# Fitting a minibinder to a bacterial response regulator domain

How does a small protein cover a greasy patch that has charged groups around its rim? Nonpolar side chains gain from leaving water, whereas charges pay for burial unless they find partners. The target here, a bacterial response regulatory domain-containing protein, presents both kinds of surface to a helical minibinder of 74 residues.

Target sequence: MAKIAIVEDDLAIAQMYRLKFEAEGHKVEIAENGKLGLELCKQMKPDVVLLDLMMPEMNGDEMLEHMRSSDWGKHTKVIILTNVGEQEAPESLKKLGVTAFIVKAEMTPKQVSELVKQQVG

Starting binder: SERDRLQLAMLRLGGEIRDALRAGDKREARRLYRRISRVSRRLQAVERRTGDVDPAFAIVMGENIAAFRRAINQ

This is the structural model for those sequences.
Amino acid sequence: MAKIAIVEDDLAIAQMYRLKFEAEGHKVEIAENGKLGLELCKQMKPDVVLLDLMMPEMNGDEMLEHMRSSDWGKHTKVIILTNVGEQEAPESLKKLGVTAFIVKAEMTPKQVSELVKQQVG
Amino acid sequence: SERDRLQLAMLRLGGEIRDALRAGDKREARRLYRRISRVSRRLQAVERRTGDVDPAFAIVMGENIAAFRRAINQ
């Protein structure tokens, strides 16, 4: 059992991943923007964060910067799950430490679930 | 696999429909809705034939398609 945080403003997509991870016995929490995501991750201390880059209030790269500046989030595993192509993603992501970068429409939900399992297993 | 390809197509079309609705382009949203509906029916047929069903995907995308239809008709 792992603790998974999903930070995603498209709640239908977040719910789809929640259903898959909960069926595998994981604890899942969802935050709908980067600001709420920071609060969630500080409290939950997840084993992995699935993080979208393009969100209202606070973008995912902004959220990750705040996490990496904190004592509690400096080493948390983060997987980017976004519609933004990797070439269009901020270069700062390389310095912030990202476990994987997933373009949503390029990996099926099953394939994403398998990648996450490799990271928390 | 053919299930995987159809799932990816639905994810792409869903994103395109969301973009069209945000832009107020209901004509394009209706065109894309007809396409995602066709892909959805084909996916269901593949699932019936193979027995290889992804229940979470089916539930969420079914709800998503219904929400798209409502938004287009407003």
């Amino acid at each position: 059992m792992a603790k998974i945080a999903i930070v995603e403003d498209d709640l239908a997509i977040a719910q789809m991943y929640r259903l898959k991870f909960e069926a595998e016995g994981h604890k899942v929490e969802i935050a709908e923007n980067g600001k709420l995501g920071l609060e969630l991750c500080k409290q939950m201390k997840p084993d992995v964060v699935l993080l979208d880059l393009m969100m209202p209030e606070m973008n995912g790269d902004e959220m990750l910067e705040h996490m990496r500046s904190s004592d509690w989030g400096k080493h948390t595993k983060v997987i980017i799950l976004t519609n933004v192509g990797e070439q269009e993603a901020p270069e700062s992501l390389k310095k912030l430490g990202v476990t994987a970068f997933i373009v949503k429409a390029e990996m099926t939900p099953k394939q994403v679930s398998e990648l996450v399992k490799q990271q928390v297993g | 696999s053919e299930r995987d390809r159809l799932q990816l197509a639905m994810l792409r079309l869903g994103g395109e429909i969301r973009d069209a609705l945000r832009a107020g382009d209901k004509r394009e949203a209706r065109r894309l809705y007809r396409r995602i509906s066709r892909v959805s029916r084909r996916l269901q047929a593949v699932e019936r034939r193979t027995g290889d069903v992804d229940p979470a995907f089916a539930i969420v995308m079914g709800e998503n398609i219904a929400a798209f239809r409502r938004a287009i008709n407003q």

The site includes a target helix carrying Ala12, Met16, Leu19 and Lys20, the acidic loop before it, and the stretch from Lys104 to Gln111. The binder faces it with helices 1 and 3. All structures and binding effects here come from calculation, not experiment. Each design alters the running best, initially the starting binder, and is compared with it.

## Design 1: L8P

What happens when proline replaces Leu8 in the binder's helix 1?

Prediction: The effect is negative. Leu8 lies against target Glu106, Met107 and Thr108, and with proline no reliable bound arrangement emerges. Proline offers less nonpolar surface and lacks a backbone amide hydrogen, so both packing and the helix may suffer.

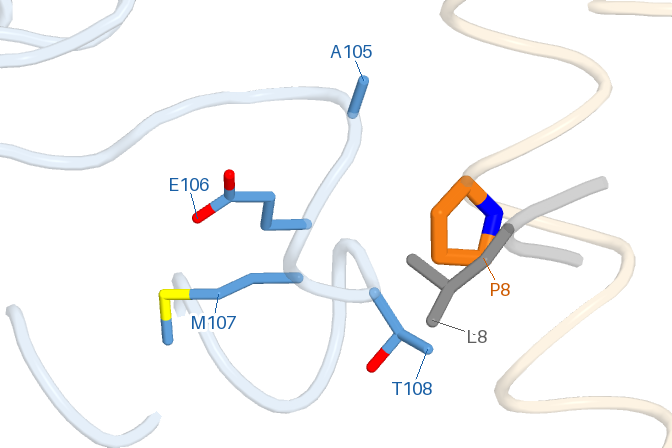
L8P beside target Ala105, Glu106, Met107 and Thr108, with the old side chain gray, the new one orange and target residues blue. In every panel, a dashed line is a polar contact in that particular model; the text follows the consensus of the predictions, so the two can differ.

## Design 2: N64R

How does arginine compare with Asn64 in the binder's helix 3?

Prediction: Modelled binding is greatly improved. Asparagine only rests against target Ala12, while arginine keeps that contact and adds a salt bridge to target Asp10. Its length and positive charge appear to suit the acidic loop. This design becomes the running best.

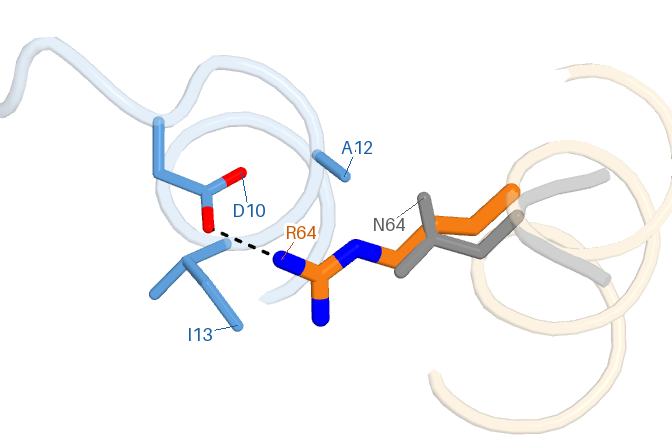
N64R with target Asp10, Ala12 and Ile13.

## Design 3: D54Y/V60F

What follows from aromatic rings at binder loop position 54 and helix 3 position 60?

Prediction: The effect is strongly negative, and the binder can no longer be placed with confidence. Asp54 normally pairs with target Lys20, and Val60 fits against target Ala12, Gln15 and Met16. Lost charge pairing, crowding by phenylalanine or both could be responsible.

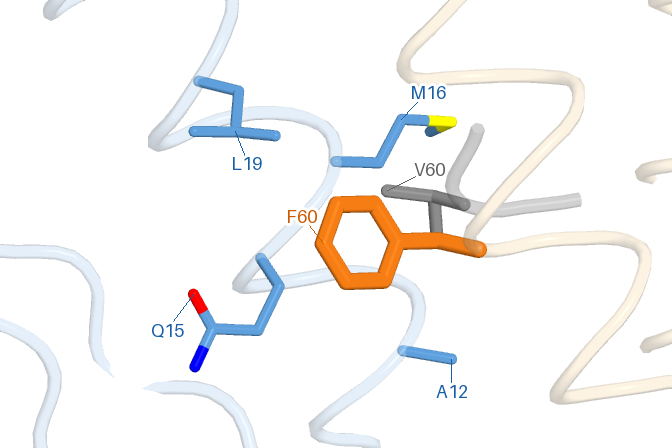
V60F with target Ala12, Gln15, Met16 and Leu19.

## Design 4: R3Q/G62K

What if binder Arg3 in helix 1 becomes glutamine and Gly62 in helix 3 becomes lysine?

Prediction: The effect is positive. Arg3 sits near the like charge of target Lys110, whereas Gln3 makes no lasting target contact, and neither residue at 62 does. Glutamine may relieve repulsion, and lysine may steady the helix better than flexible glycine, but their contributions cannot be separated. Both join N64R in the running best.

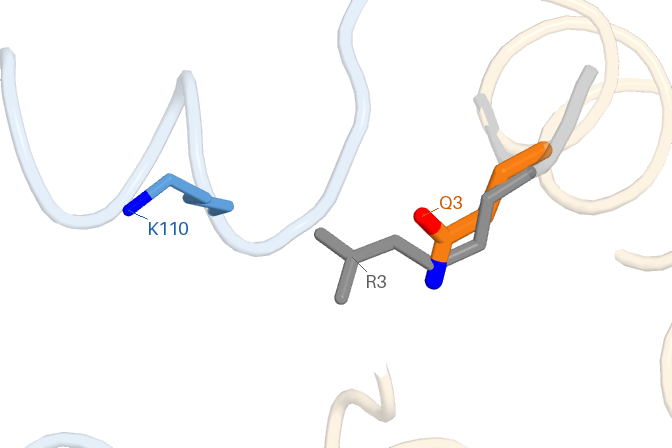
R3Q with target Lys110.

## Design 5: Q3E

Does it matter if binder Gln3 becomes glutamate?

Prediction: Computed binding is essentially unchanged. An acid might be expected to attract target Lys110, but neither side chain holds a contact with the target. The running best keeps glutamine.

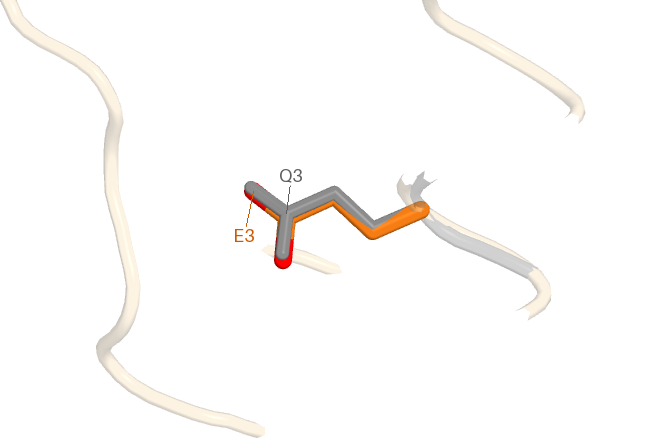
Q3E, with no target residue near enough to draw.

## Design 6: L8A/F57W

How does the binder respond to a smaller residue at 8 and a larger ring at 57, in helix 3?

Prediction: Expected binding is sharply reduced. Leu8 spans target Ala105 through Thr108, but alanine only grazes Ala105. Trp57 retains phenylalanine's contacts with target Met16 and Pro109. Elsewhere, binder Arg18 loses its hydrogen bond to the target Asp9 backbone, and binder Arg64 picks up target Ile13. Lost leucine packing is a plausible cause, although tryptophan may contribute.

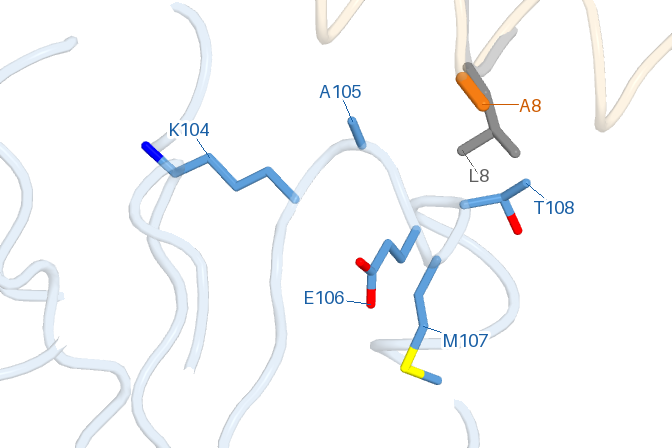
L8A with target Lys104 through Thr108.

## Design 7: R12M/V60M

What does methionine do at both binder position 12, in helix 1, and position 60?

Prediction: A large negative effect results. Either residue at 12 merely brushes target Ala105. Met60 keeps target Ala12 and Met16 but loses Gln15, while binder Arg64 gains target Ile13. Compact valine may fit this surface better than a long flexible chain, though a cost from R12M cannot be excluded.

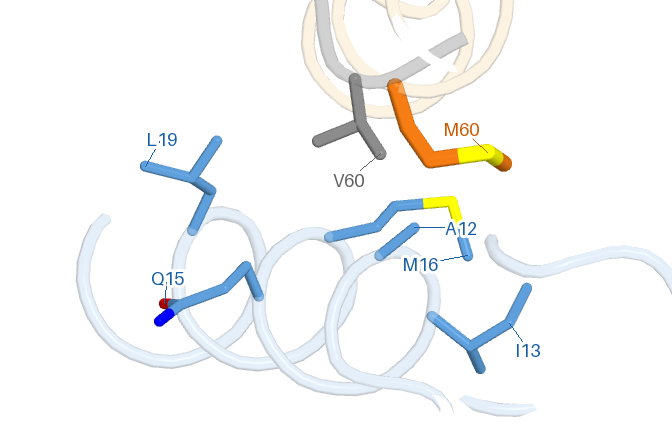
V60M with target Ala12, Ile13, Gln15, Met16 and Leu19.

## Design 8: F57W/R64K

How do two conservative changes in helix 3, phenylalanine to tryptophan and arginine to lysine, fare?

Prediction: Modelled binding is much reduced. Trp57 still meets target Met16 and Pro109, and Lys64 still bridges to target Asp10 and touches Ala12. The losses appear in helix 1, where Leu11 leaves target Pro109 and Arg18 loses its hydrogen bond to the target Asp9 backbone. Either change might shift how the binder sits.

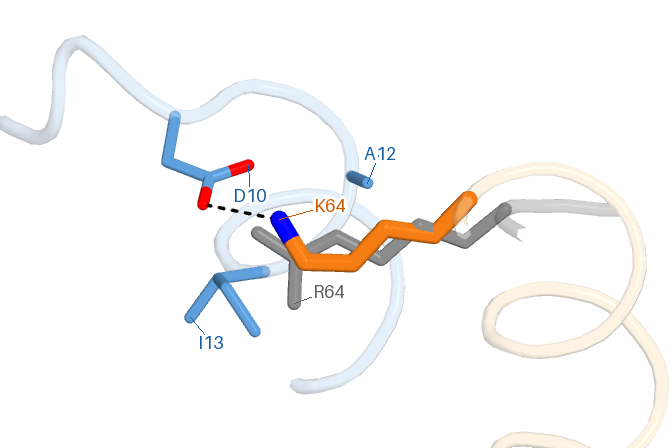
R64K with target Asp10, Ala12 and Ile13.

## Design 9: A9L/R64N

What if leucine replaces binder Ala9 in helix 1 while position 64 returns to asparagine?

Prediction: The pair has a strongly negative effect. Asn64 stays against target Ala12 but gives up the salt bridge to Asp10, a likely part of the cost. Binder position 9 has no persistent target contact before or after.

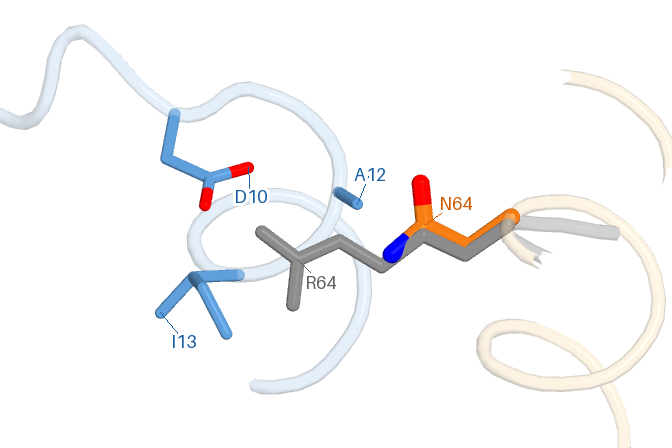
R64N with target Asp10, Ala12 and Ile13.

## Design 10: R64N

What does the same return to asparagine do alone?

Prediction: Computed binding is reduced. Again the bridge to target Asp10 disappears while contact with Ala12 remains, which supports a role for the charge pair. The drop is milder than in design 9, suggesting that Leu9 adds a penalty there that its contacts do not explain.

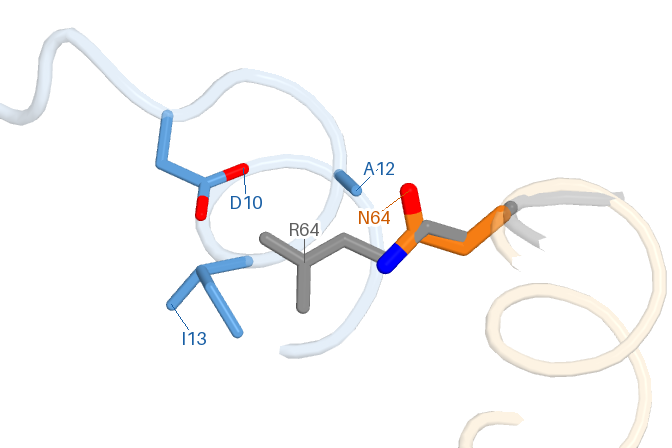
R64N as a single change, with target Asp10, Ala12 and Ile13.

## Design 11: R18M

How does methionine compare with Arg18 in the binder's helix 1?

Prediction: The change has a negative effect. Arg18 forms salt bridges with target Asp9 and Asp10 and a hydrogen bond to the Asp9 backbone. Methionine only leans on Asp10, and binder Arg64 gains target Ile13. A neutral chain with no hydrogen bond donor probably cannot satisfy this acidic loop.

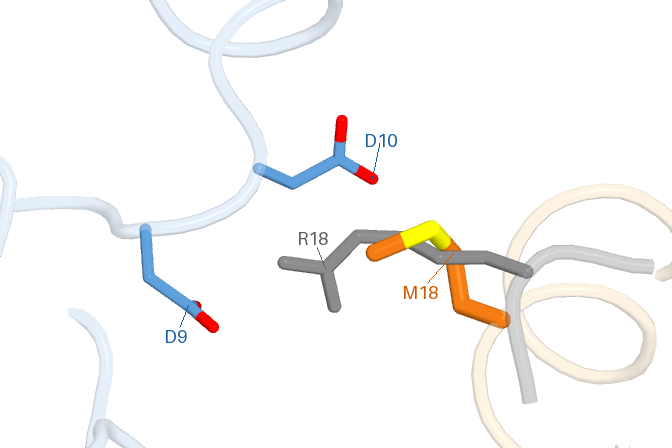
R18M with target Asp9 and Asp10.

## Design 12: R64V

What happens with a short, branched valine at binder position 64?

Prediction: Expected binding is greatly reduced. Valine loses the bridge to target Asp10 and scarcely reaches Ala12, and binder Arg18 loses its hydrogen bond to the target Asp9 backbone. Both charge and reach seem to matter here.

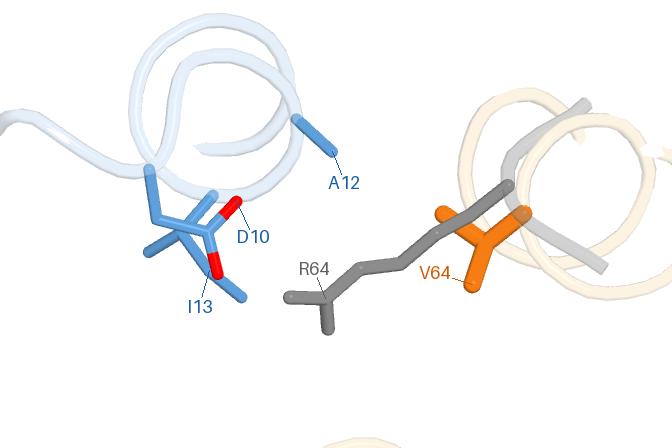
R64V with target Asp10, Ala12 and Ile13.

## Design 13: L8I/A56P

What comes of isoleucine at binder position 8 together with proline at 56, early in helix 3?

Prediction: Their combined effect is negative. Of leucine's contacts along target Ala105 through Thr108, isoleucine keeps only Thr108. Pro56 touches target Leu19 and Lys20, as alanine does. Branching nearer the backbone may prevent isoleucine from covering the loop, though proline could also carry a cost.

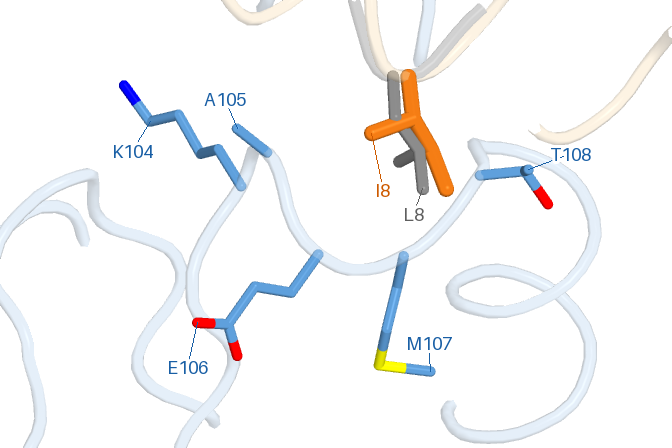
L8I with target Lys104 through Thr108.

## Design 14: R64M

How does a long but neutral methionine serve at binder position 64?

Prediction: Modelled binding is sharply reduced. Arginine engages target Asp10 and Ala12, whereas methionine settles on no target residue. Length alone appears insufficient without a charged tip to hold the chain against the acid.

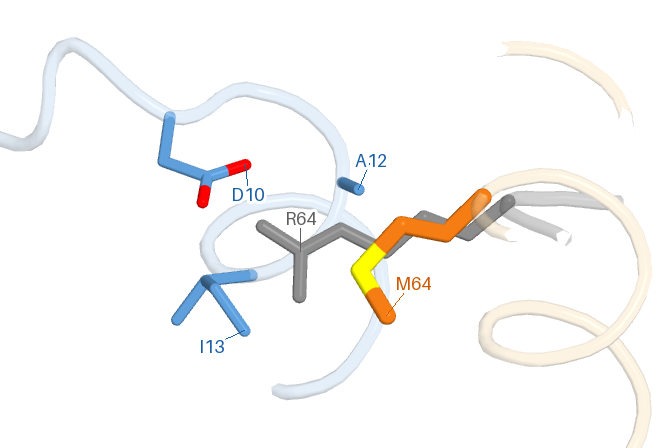
R64M with target Asp10, Ala12 and Ile13.

## Design 15: A56R

What if binder Ala56 grows into arginine?

Prediction: The effect is large and negative. Arginine keeps target Leu19 and Lys20, adds Ala23 and donates a hydrogen bond to the Leu19 backbone. Meanwhile, binder Arg18 loses its hydrogen bond to the target Asp9 backbone, and binder Arg64 gains target Ile13. The extra bulk may tilt the binder, costing more than the new contacts return.

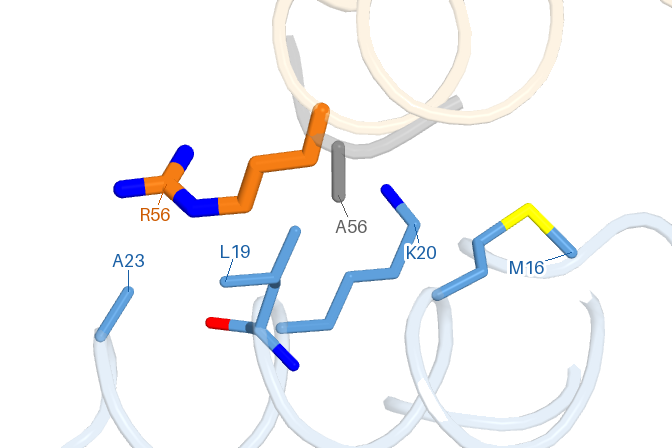
A56R with target Met16, Leu19, Lys20 and Ala23.

## Design 16: R22K

Does lysine behave differently from Arg22 in the binder's helix 1?

Prediction: Computed binding stays about the same. Arginine's salt bridge to target Asp9 is lost, and lysine finds no stable partner. This bridge may be worth little because binder Arg18 already engages the same acid. The running best retains Arg22.

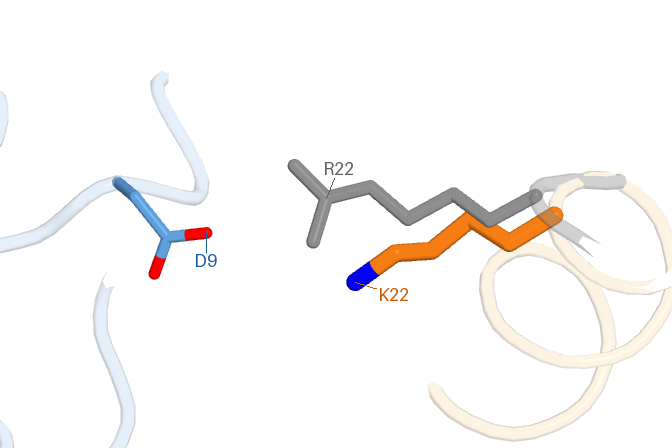
R22K with target Asp9.

## Design 17: A56D

What does aspartate do at binder position 56?

Prediction: Expected binding is much reduced. Aspartate keeps target Leu19 and Lys20 and adds a salt bridge to the lysine. As with A56R, binder Arg18 loses its hydrogen bond to the target Asp9 backbone, and binder Arg64 gains target Ile13. Since both charges fare poorly, the cost may lie in added size or in stripping water from a charge beside target Leu19.

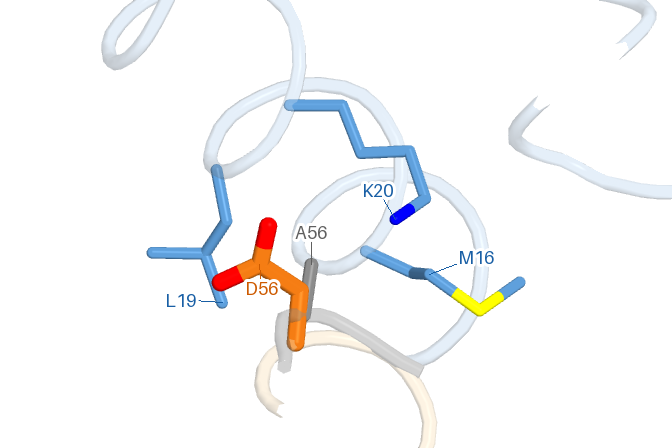
A56D with target Met16, Leu19 and Lys20.

## Design 18: D4L/R12W

What follows when binder Asp4 and Arg12, both in helix 1, become leucine and tryptophan?

Prediction: The effect is strongly negative. In the running best, Asp4 rests on target Thr108 and Arg12 just reaches target Ala105. The altered binder has no dependable docked position, so contacts cannot show which change is responsible.

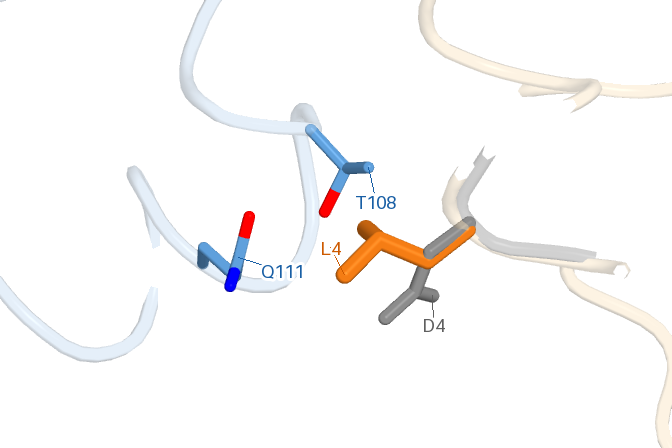
D4L with target Thr108 and Gln111.

## The overall best: R3Q/G62K/N64R

Design 4 ranks highest, with a confidently modelled interface and predicted binding greatly improved over the start.

Final binder: SEQDRLQLAMLRLGGEIRDALRAGDKREARRLYRRISRVSRRLQAVERRTGDVDPAFAIVMKERIAAFRRAINQ

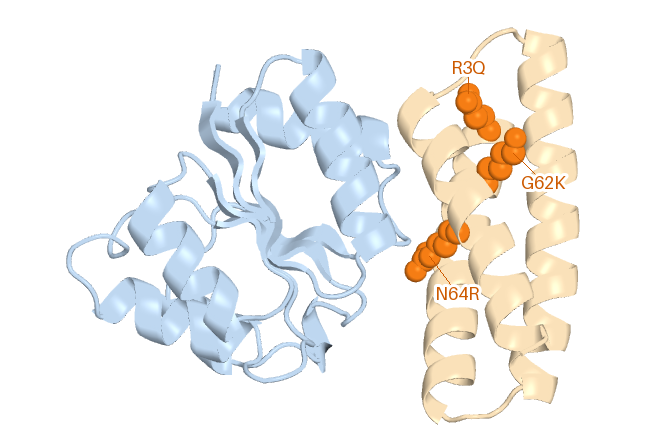
The final complex, with the target pale blue, the binder pale orange and the side chains changed by R3Q/G62K/N64R as orange spheres.

## What this target wants from a binder

The predictions favor arginine at binder positions 18 and 64, facing the target's Asp9 and Asp10 loop. Single changes support both, and every neutral replacement tried is unfavorable. Binder Arg22, by contrast, can give way to lysine.

For the nonpolar surface, they favor binder Leu8 along target Ala105 through Thr108, Phe57 on target Met16 and Pro109, Val60 against the target helix, and a small, uncharged Ala56 beside target Leu19. The evidence for Phe57 and Val60 comes only from paired changes, as does that for binder Asp54 opposite target Lys20. Binder Leu11 also covers target Pro109 but is never varied. Outside the direct contacts, Gln3 and Lys62 are favored together, with glutamate equally acceptable at 3.

The predictions argue against proline at 8, against arginine or aspartate at 56 and, less certainly, against shrinking Leu8 or enlarging Phe57 or Val60. An added salt bridge or hydrogen bond does not guarantee better predicted binding, so each needs to be judged alongside what happens across the rest of the interface.